Client: The target is the antigenic cell wall galactomannoprotein of Conoideocrella luteorostrata.

Target sequence: MLVKSVLGAAVFAATALADLTSVNNALIKINKDIGSLNTTINGWDGQLFSAIPILAQSWGLEGTIKSGTKTADSSGPLNFDETLVIADSTADVAISAHSILANMVATKPKFDKIIVGTPFALGILKNLRNETAALATSIISKVPAELQPIAKELVGGIDADFAAAVKTYGG

Starting minibinder: NEEEKDEANQIRIKKYQKILKVIDKRIEKTEKKLAKADGDDAEALIAKLAHLNSLKPIYQRKVEALRA

Consultant: Every structure and binding outcome here is a computed prediction, and none is measured.

Client: The first trial makes the swaps E7I/K18Q in the binder's first helix. What happens?

Consultant: Predicted binding is stronger, and this design becomes the incumbent, on which further swaps are made. E7 hydrogen-bonds to the target's H98, whereas I7 rests against it. Q18 stays against the target's I150 and replaces the lysine's salt bridge to E153 with a hydrogen bond. Uncharged side chains may be easier to bury here, but neither swap can be credited alone.

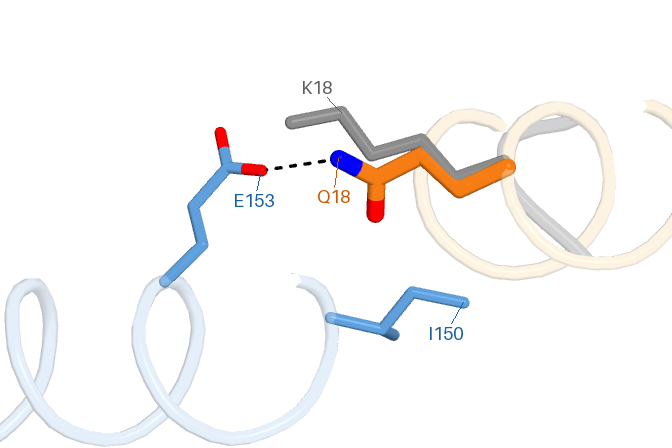
K18Q is shown beside target I150 and E153, with the old side chain gray, the new one orange and target residues blue. Only one of the repeated predictions is pictured each time, with dashes for its possible hydrogen bonds; the text counts only contacts that most of the models share.

Client: What about I11K/L55I?

Consultant: Predicted affinity is far lower. In the incumbent, I11 lies against the target's I95, while L55, on the second helix, only grazes target F80, D81 and L84. The variant cannot be placed reliably, so its contacts are unknown. A charge beside the nonpolar I95 is a plausible cause, though L55I may contribute.

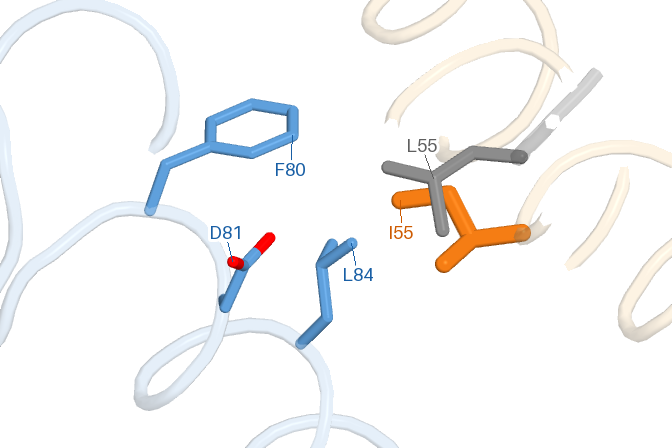
L55I is shown with target F80, D81 and L84.

Client: How does I7N/A8D fare?

Consultant: It scores far below the incumbent. N7 trades a nonpolar contact with the target's H98 for a hydrogen bond, and D8 meets the target's I95 as alanine does. Pressing a carboxylate against a hydrocarbon is probably costly, but losing I7 could also matter.

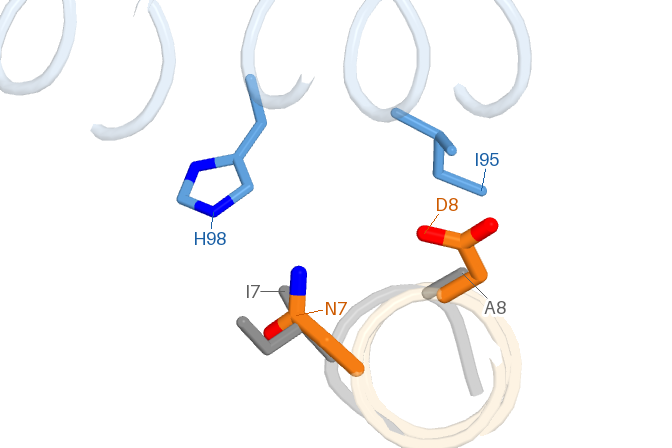
I7N/A8D is shown with target I95 and H98.

Client: And D41E/K48E, in the binder's second helix?

Consultant: The pair is predicted to be beneficial and joins the incumbent. Neither position touches the target consistently, before or after, so the contacts do not explain the gain. A change in overall charge or helix stability is possible.

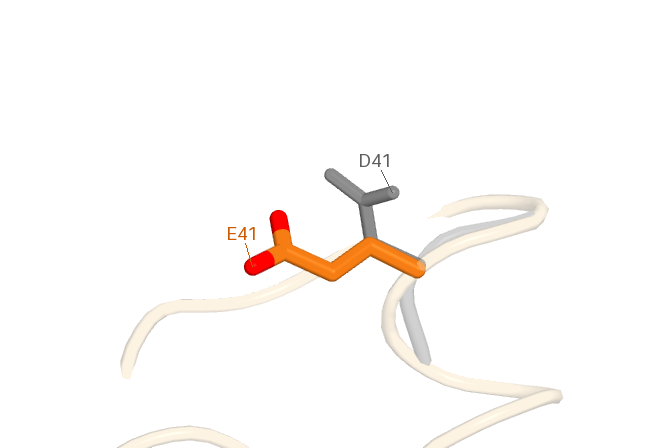
D41E is shown with the old binder laid onto the new pose and no target residue near enough to draw.

Client: What comes of I11M/K62R?

Consultant: Predicted binding is about the same, so the incumbent stays. M11 keeps the contact with target I95 and also reaches A94, while R62 forms a salt bridge to target D88 that K62 lacks. Meanwhile, the binder's I7 and K14 no longer rest against the target's H98 and E153, respectively. The gains and losses may cancel.

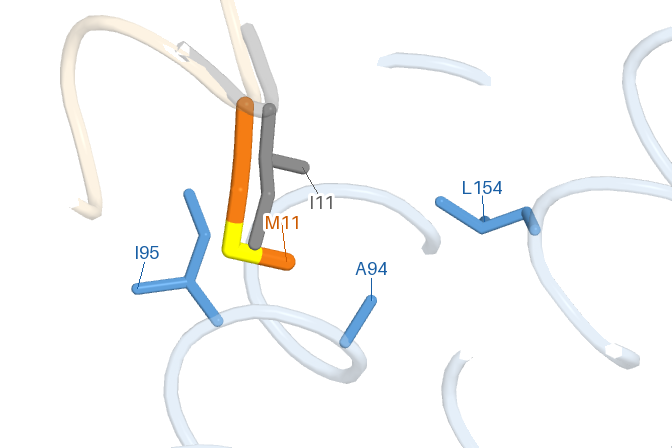
I11M is shown with target A94, I95 and L154.

Client: What does I7L/D40E do?

Consultant: It is predicted to be neutral and is not kept. Leucine lies against the target's H98 as isoleucine does, and binder position 40, in the second helix, has no lasting target contact with either acid.

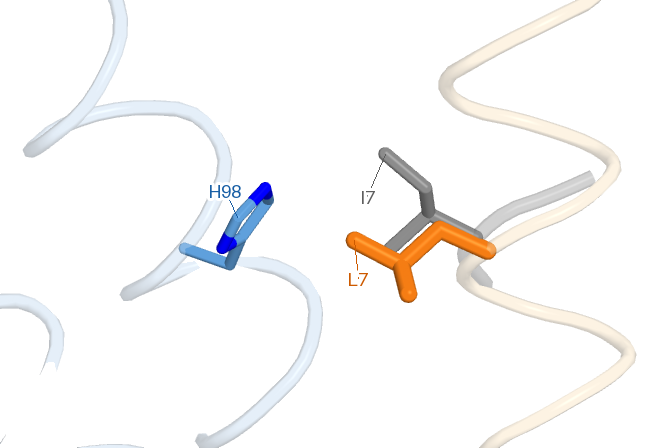
I7L is shown beside target H98.

Client: How about I11V/V22A?

Consultant: Predicted binding is weaker. V11 still touches the target's I95, but where V22 meets target F80, E146 and L147, A22 reaches only F80. Both swaps remove nonpolar bulk. The lost contacts make position 22 the likelier cause, though the trial does not separate them.

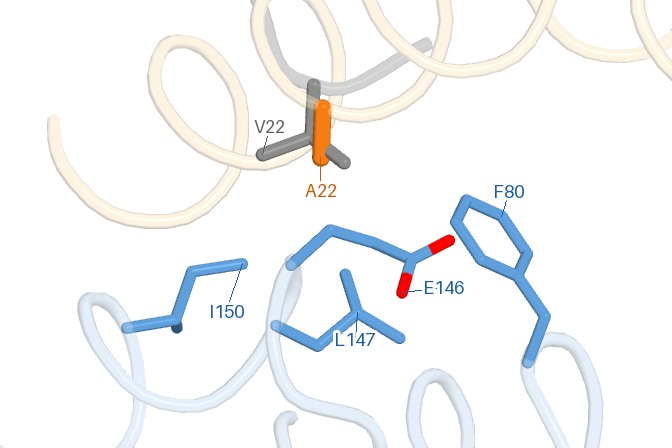
V22A is shown with target F80, E146, L147 and I150.

Client: And I7L by itself?

Consultant: It scores level with the incumbent, which keeps I7. Both side chains lean on the target's H98, suggesting that this spot accepts an aliphatic residue of this size wherever it branches.

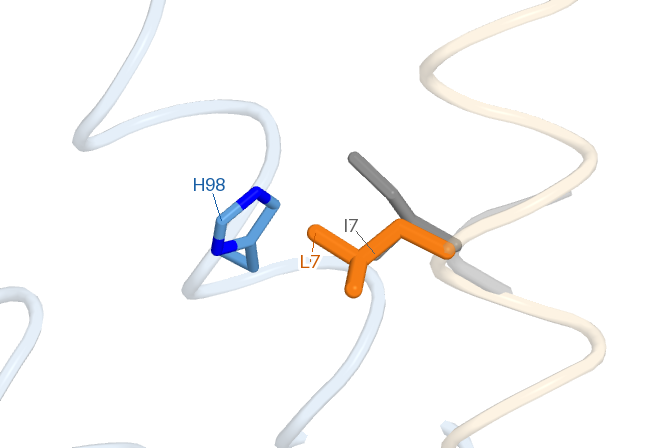
The single swap I7L is shown with target H98.

Client: The next trial is K15M/I23W, both in the first helix.

Consultant: That pair is predicted to be deleterious. M15 keeps the lysine's contacts with target A87 and A91 and adds L154, but gives up the salt bridge to D88. W23 touches target L84 as well as F80, which I23 already meets. Elsewhere, the binder's R12 gains a bridge to target D88 and leaves I95, and the binder's H51 stops resting against target D81. The bulky tryptophan may shift the binder's seating, though either swap could be responsible.

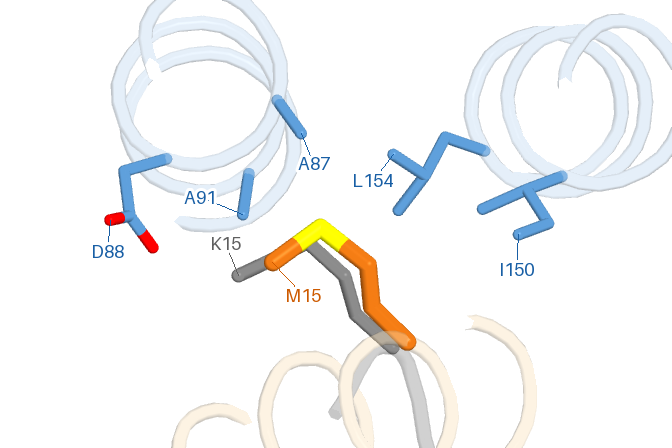
K15M is shown with target A87, D88, A91, I150 and L154.

Client: What happens with R12L?

Consultant: Predicted affinity is essentially unchanged, and R12 stays. Leucine preserves the contact with the target's I95 while losing the salt bridge to D92. That bridge seems dispensable, at least when a nonpolar side chain takes its place.

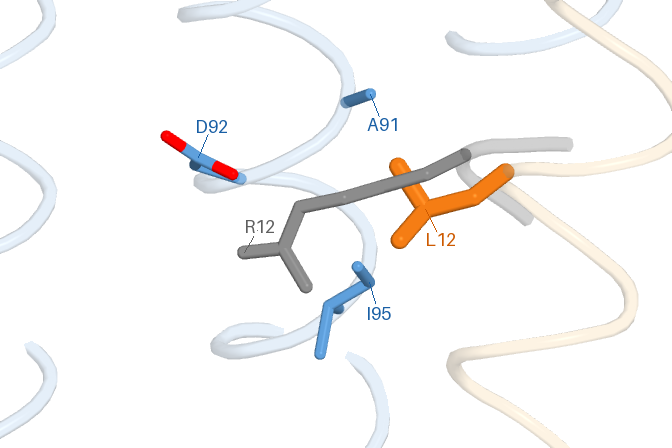
R12L is shown with target A91, D92 and I95.

Client: And I23V?

Consultant: This swap is predicted to be neutral, so I23 remains. Valine is one carbon smaller but still reaches the target's F80, which apparently suffices.

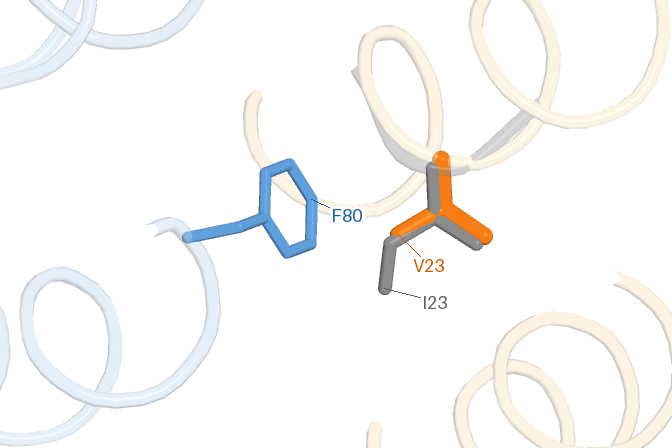
I23V is shown beside target F80.

Client: Where does R12I/V22I land?

Consultant: It scores far below the incumbent. I12 loses the bridge to target D92 and touches A91 along with I95. I22 adds target I150 to the valine's contacts. Elsewhere, binder I11 comes away from target I95, binder K14 stops resting on target E153, and target D88 pairs with the binder's K62 instead of K15. The new side chains may unsettle the fit along the helix, but neither is tested alone.

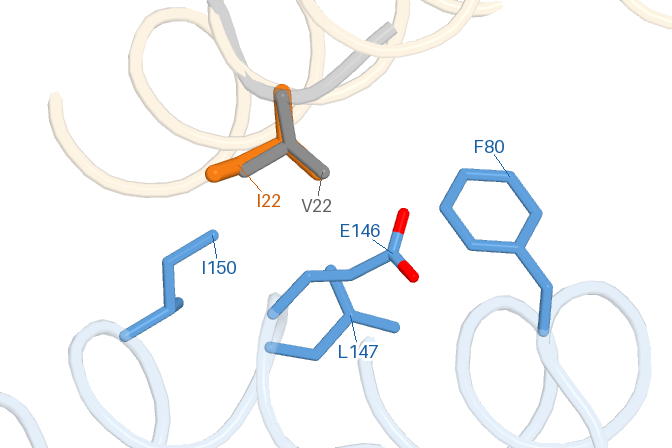
V22I is shown with target F80, E146, L147 and I150.

Client: What about K15L?

Consultant: Predicted affinity is higher, and L15 enters the incumbent. Lysine touches the target's A87 and A91 and bridges to D88, whereas leucine retains only A87, so the contacts alone do not explain the gain. Leucine favors helices and may spare the cost of partly burying a charge near those alanines.

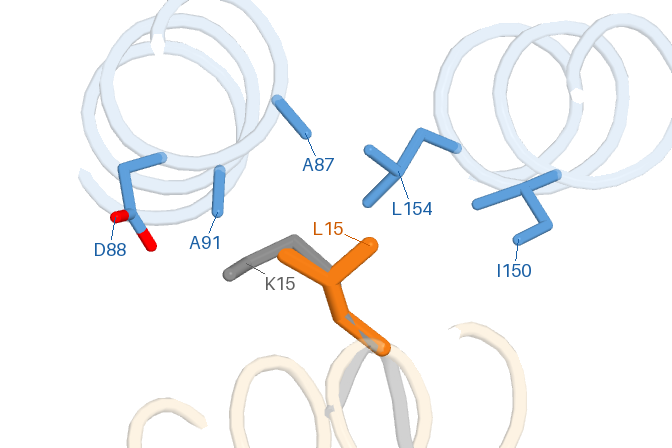
K15L is shown with target A87, D88, A91, I150 and L154.

Client: How does L45A, in the second helix, compare?

Consultant: It scores about even with the incumbent and is set aside. Neither residue has a stable target contact. The binder's I23 loses touch with target F80, at no evident cost.

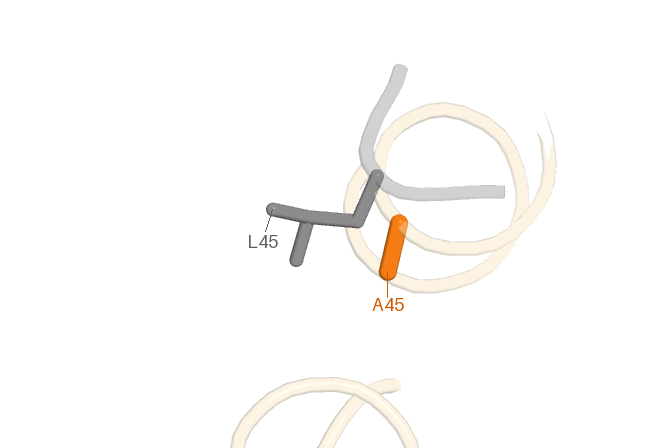
L45A is shown with no target residue close enough to draw.

Client: What is the outcome of K29R/A44E?

Consultant: Predicted binding holds steady, and the incumbent stands. R29, on the first helix, makes a salt bridge to target E146 that K29 does not, while position 44 has no consistent partner either way. The bridge may add little because the binder's R26 already pairs with that glutamate.

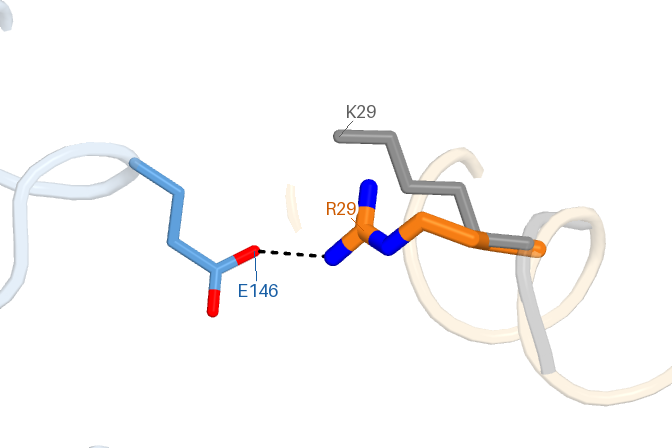
K29R is shown beside target E146.

Client: And E4A/L15I?

Consultant: Predicted affinity is lower. E4, near the binder's N-terminus, only brushes the target's S99, and A4 has no regular contact. I15 meets target A91 and L154 instead of A87. Isoleucine branches closer to the backbone and may fit less well than leucine, although E4A cannot be excluded.

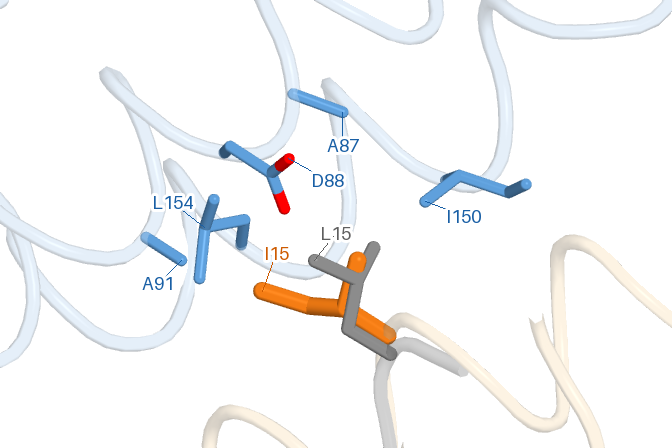
L15I is shown with target A87, D88, A91, I150 and L154.

Client: What does the combination I11M/K29R give?

Consultant: It is predicted to be neutral and is not carried forward. M11 again adds target A94 to I95, and R29 again bridges to target E146. However, the binder's I7, R12 and K14 cease to lie against target H98, I95 and E153, respectively. As before, methionine's reach seems to come at its neighbors' expense.

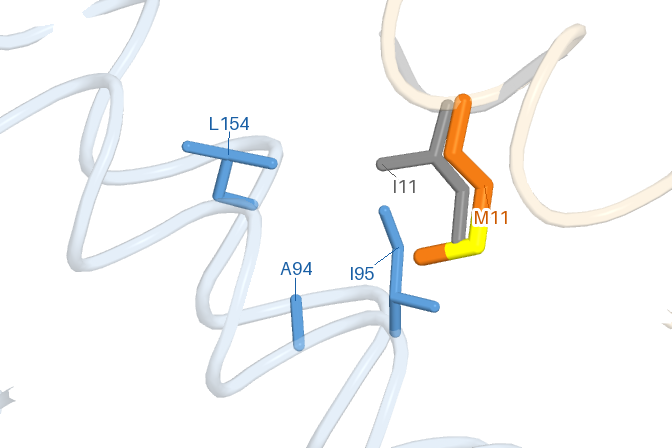
I11M is shown near target A94, I95 and L154.

Client: How about R12K/K14H?

Consultant: Predicted binding is much the same, so neither swap is kept. K12 retains the arginine's contacts with target D92 and I95, adding a bridge to D88 and a contact with A91. H14 stays against target E153, with a hydrogen bond replacing the salt bridge. These polar pairings appear fairly interchangeable.

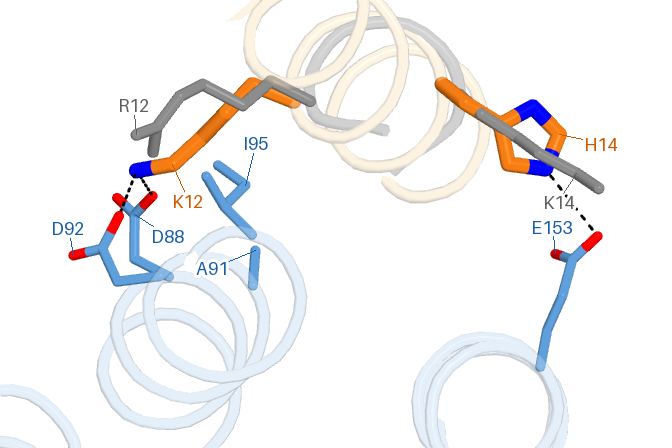
R12K/K14H is shown with target D88, A91, D92, I95 and E153.

Client: And L20I/K33A?

Consultant: The design scores on a par with the incumbent, which stays. Both positions are on the first helix, but neither engages the target consistently, with the old residues or the new.

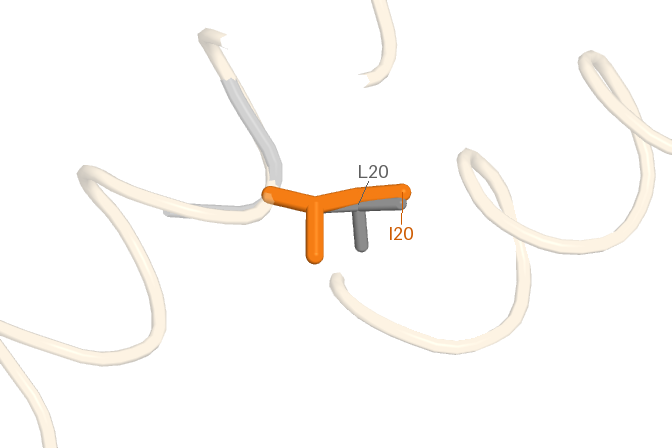
L20I is shown with no target residue within drawing range.

Client: Which design is best overall?

Consultant: The one carrying E7I/K15L/K18Q/D41E/K48E. It scores far above the start, and its interface is predicted with confidence.

Its sequence is: NEEEKDIANQIRIKLYQQILKVIDKRIEKTEKKLAKADGDEAEALIAELAHLNSLKPIYQRKVEALRA

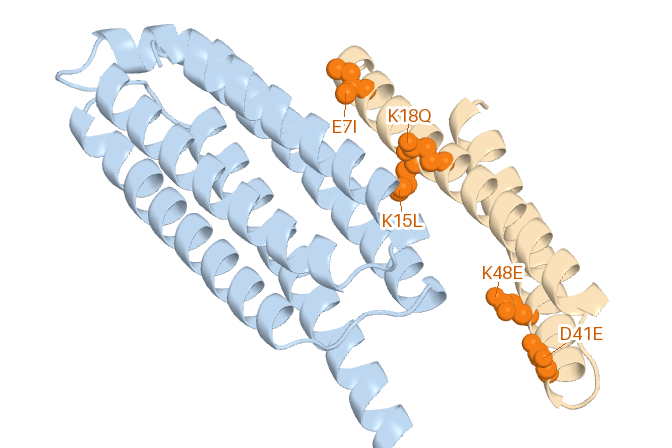
The final complex is shown with the target pale blue, the binder pale orange and the side chains that differ from the start as orange spheres.

Client: So what does this target want from a binder?

Consultant: The predictions favor a helix with a stripe of small to medium nonpolar side chains. Binder I7 meets target H98, binder A8 and I11 meet target I95, and binder L15 meets target A87. Farther along, I19 covers the target's L84, and V22 and I23 cover its F80, with V22 also reaching its E146 and L147. Leucine at 15 is the only gain traced to a single swap. Position 7 also accepts leucine, and 23 accepts valine. Valine looks safest at 22, since designs with alanine or isoleucine there score lower, though each carries a second swap.

Polar binder residues flank the stripe: Y16 pairs with target D88, K14 and Q18 with target E153, and R26 with target E146. The second helix sets H51 against target D81 and Y59 against target L84. Binder positions 16, 19, 26, 51 and 59 are never varied, so their importance is inferred from contacts alone. Position 12 tolerates leucine or lysine, and extra salt bridges bring no clear predicted gain. D41E/K48E is favored without any steady contact.

The predictions argue against charges at binder positions 8 and 11, facing the target's I95, and against tryptophan at 23 or isoleucine at 12 or 15. Each of those cautions comes from paired swaps, so none is established alone.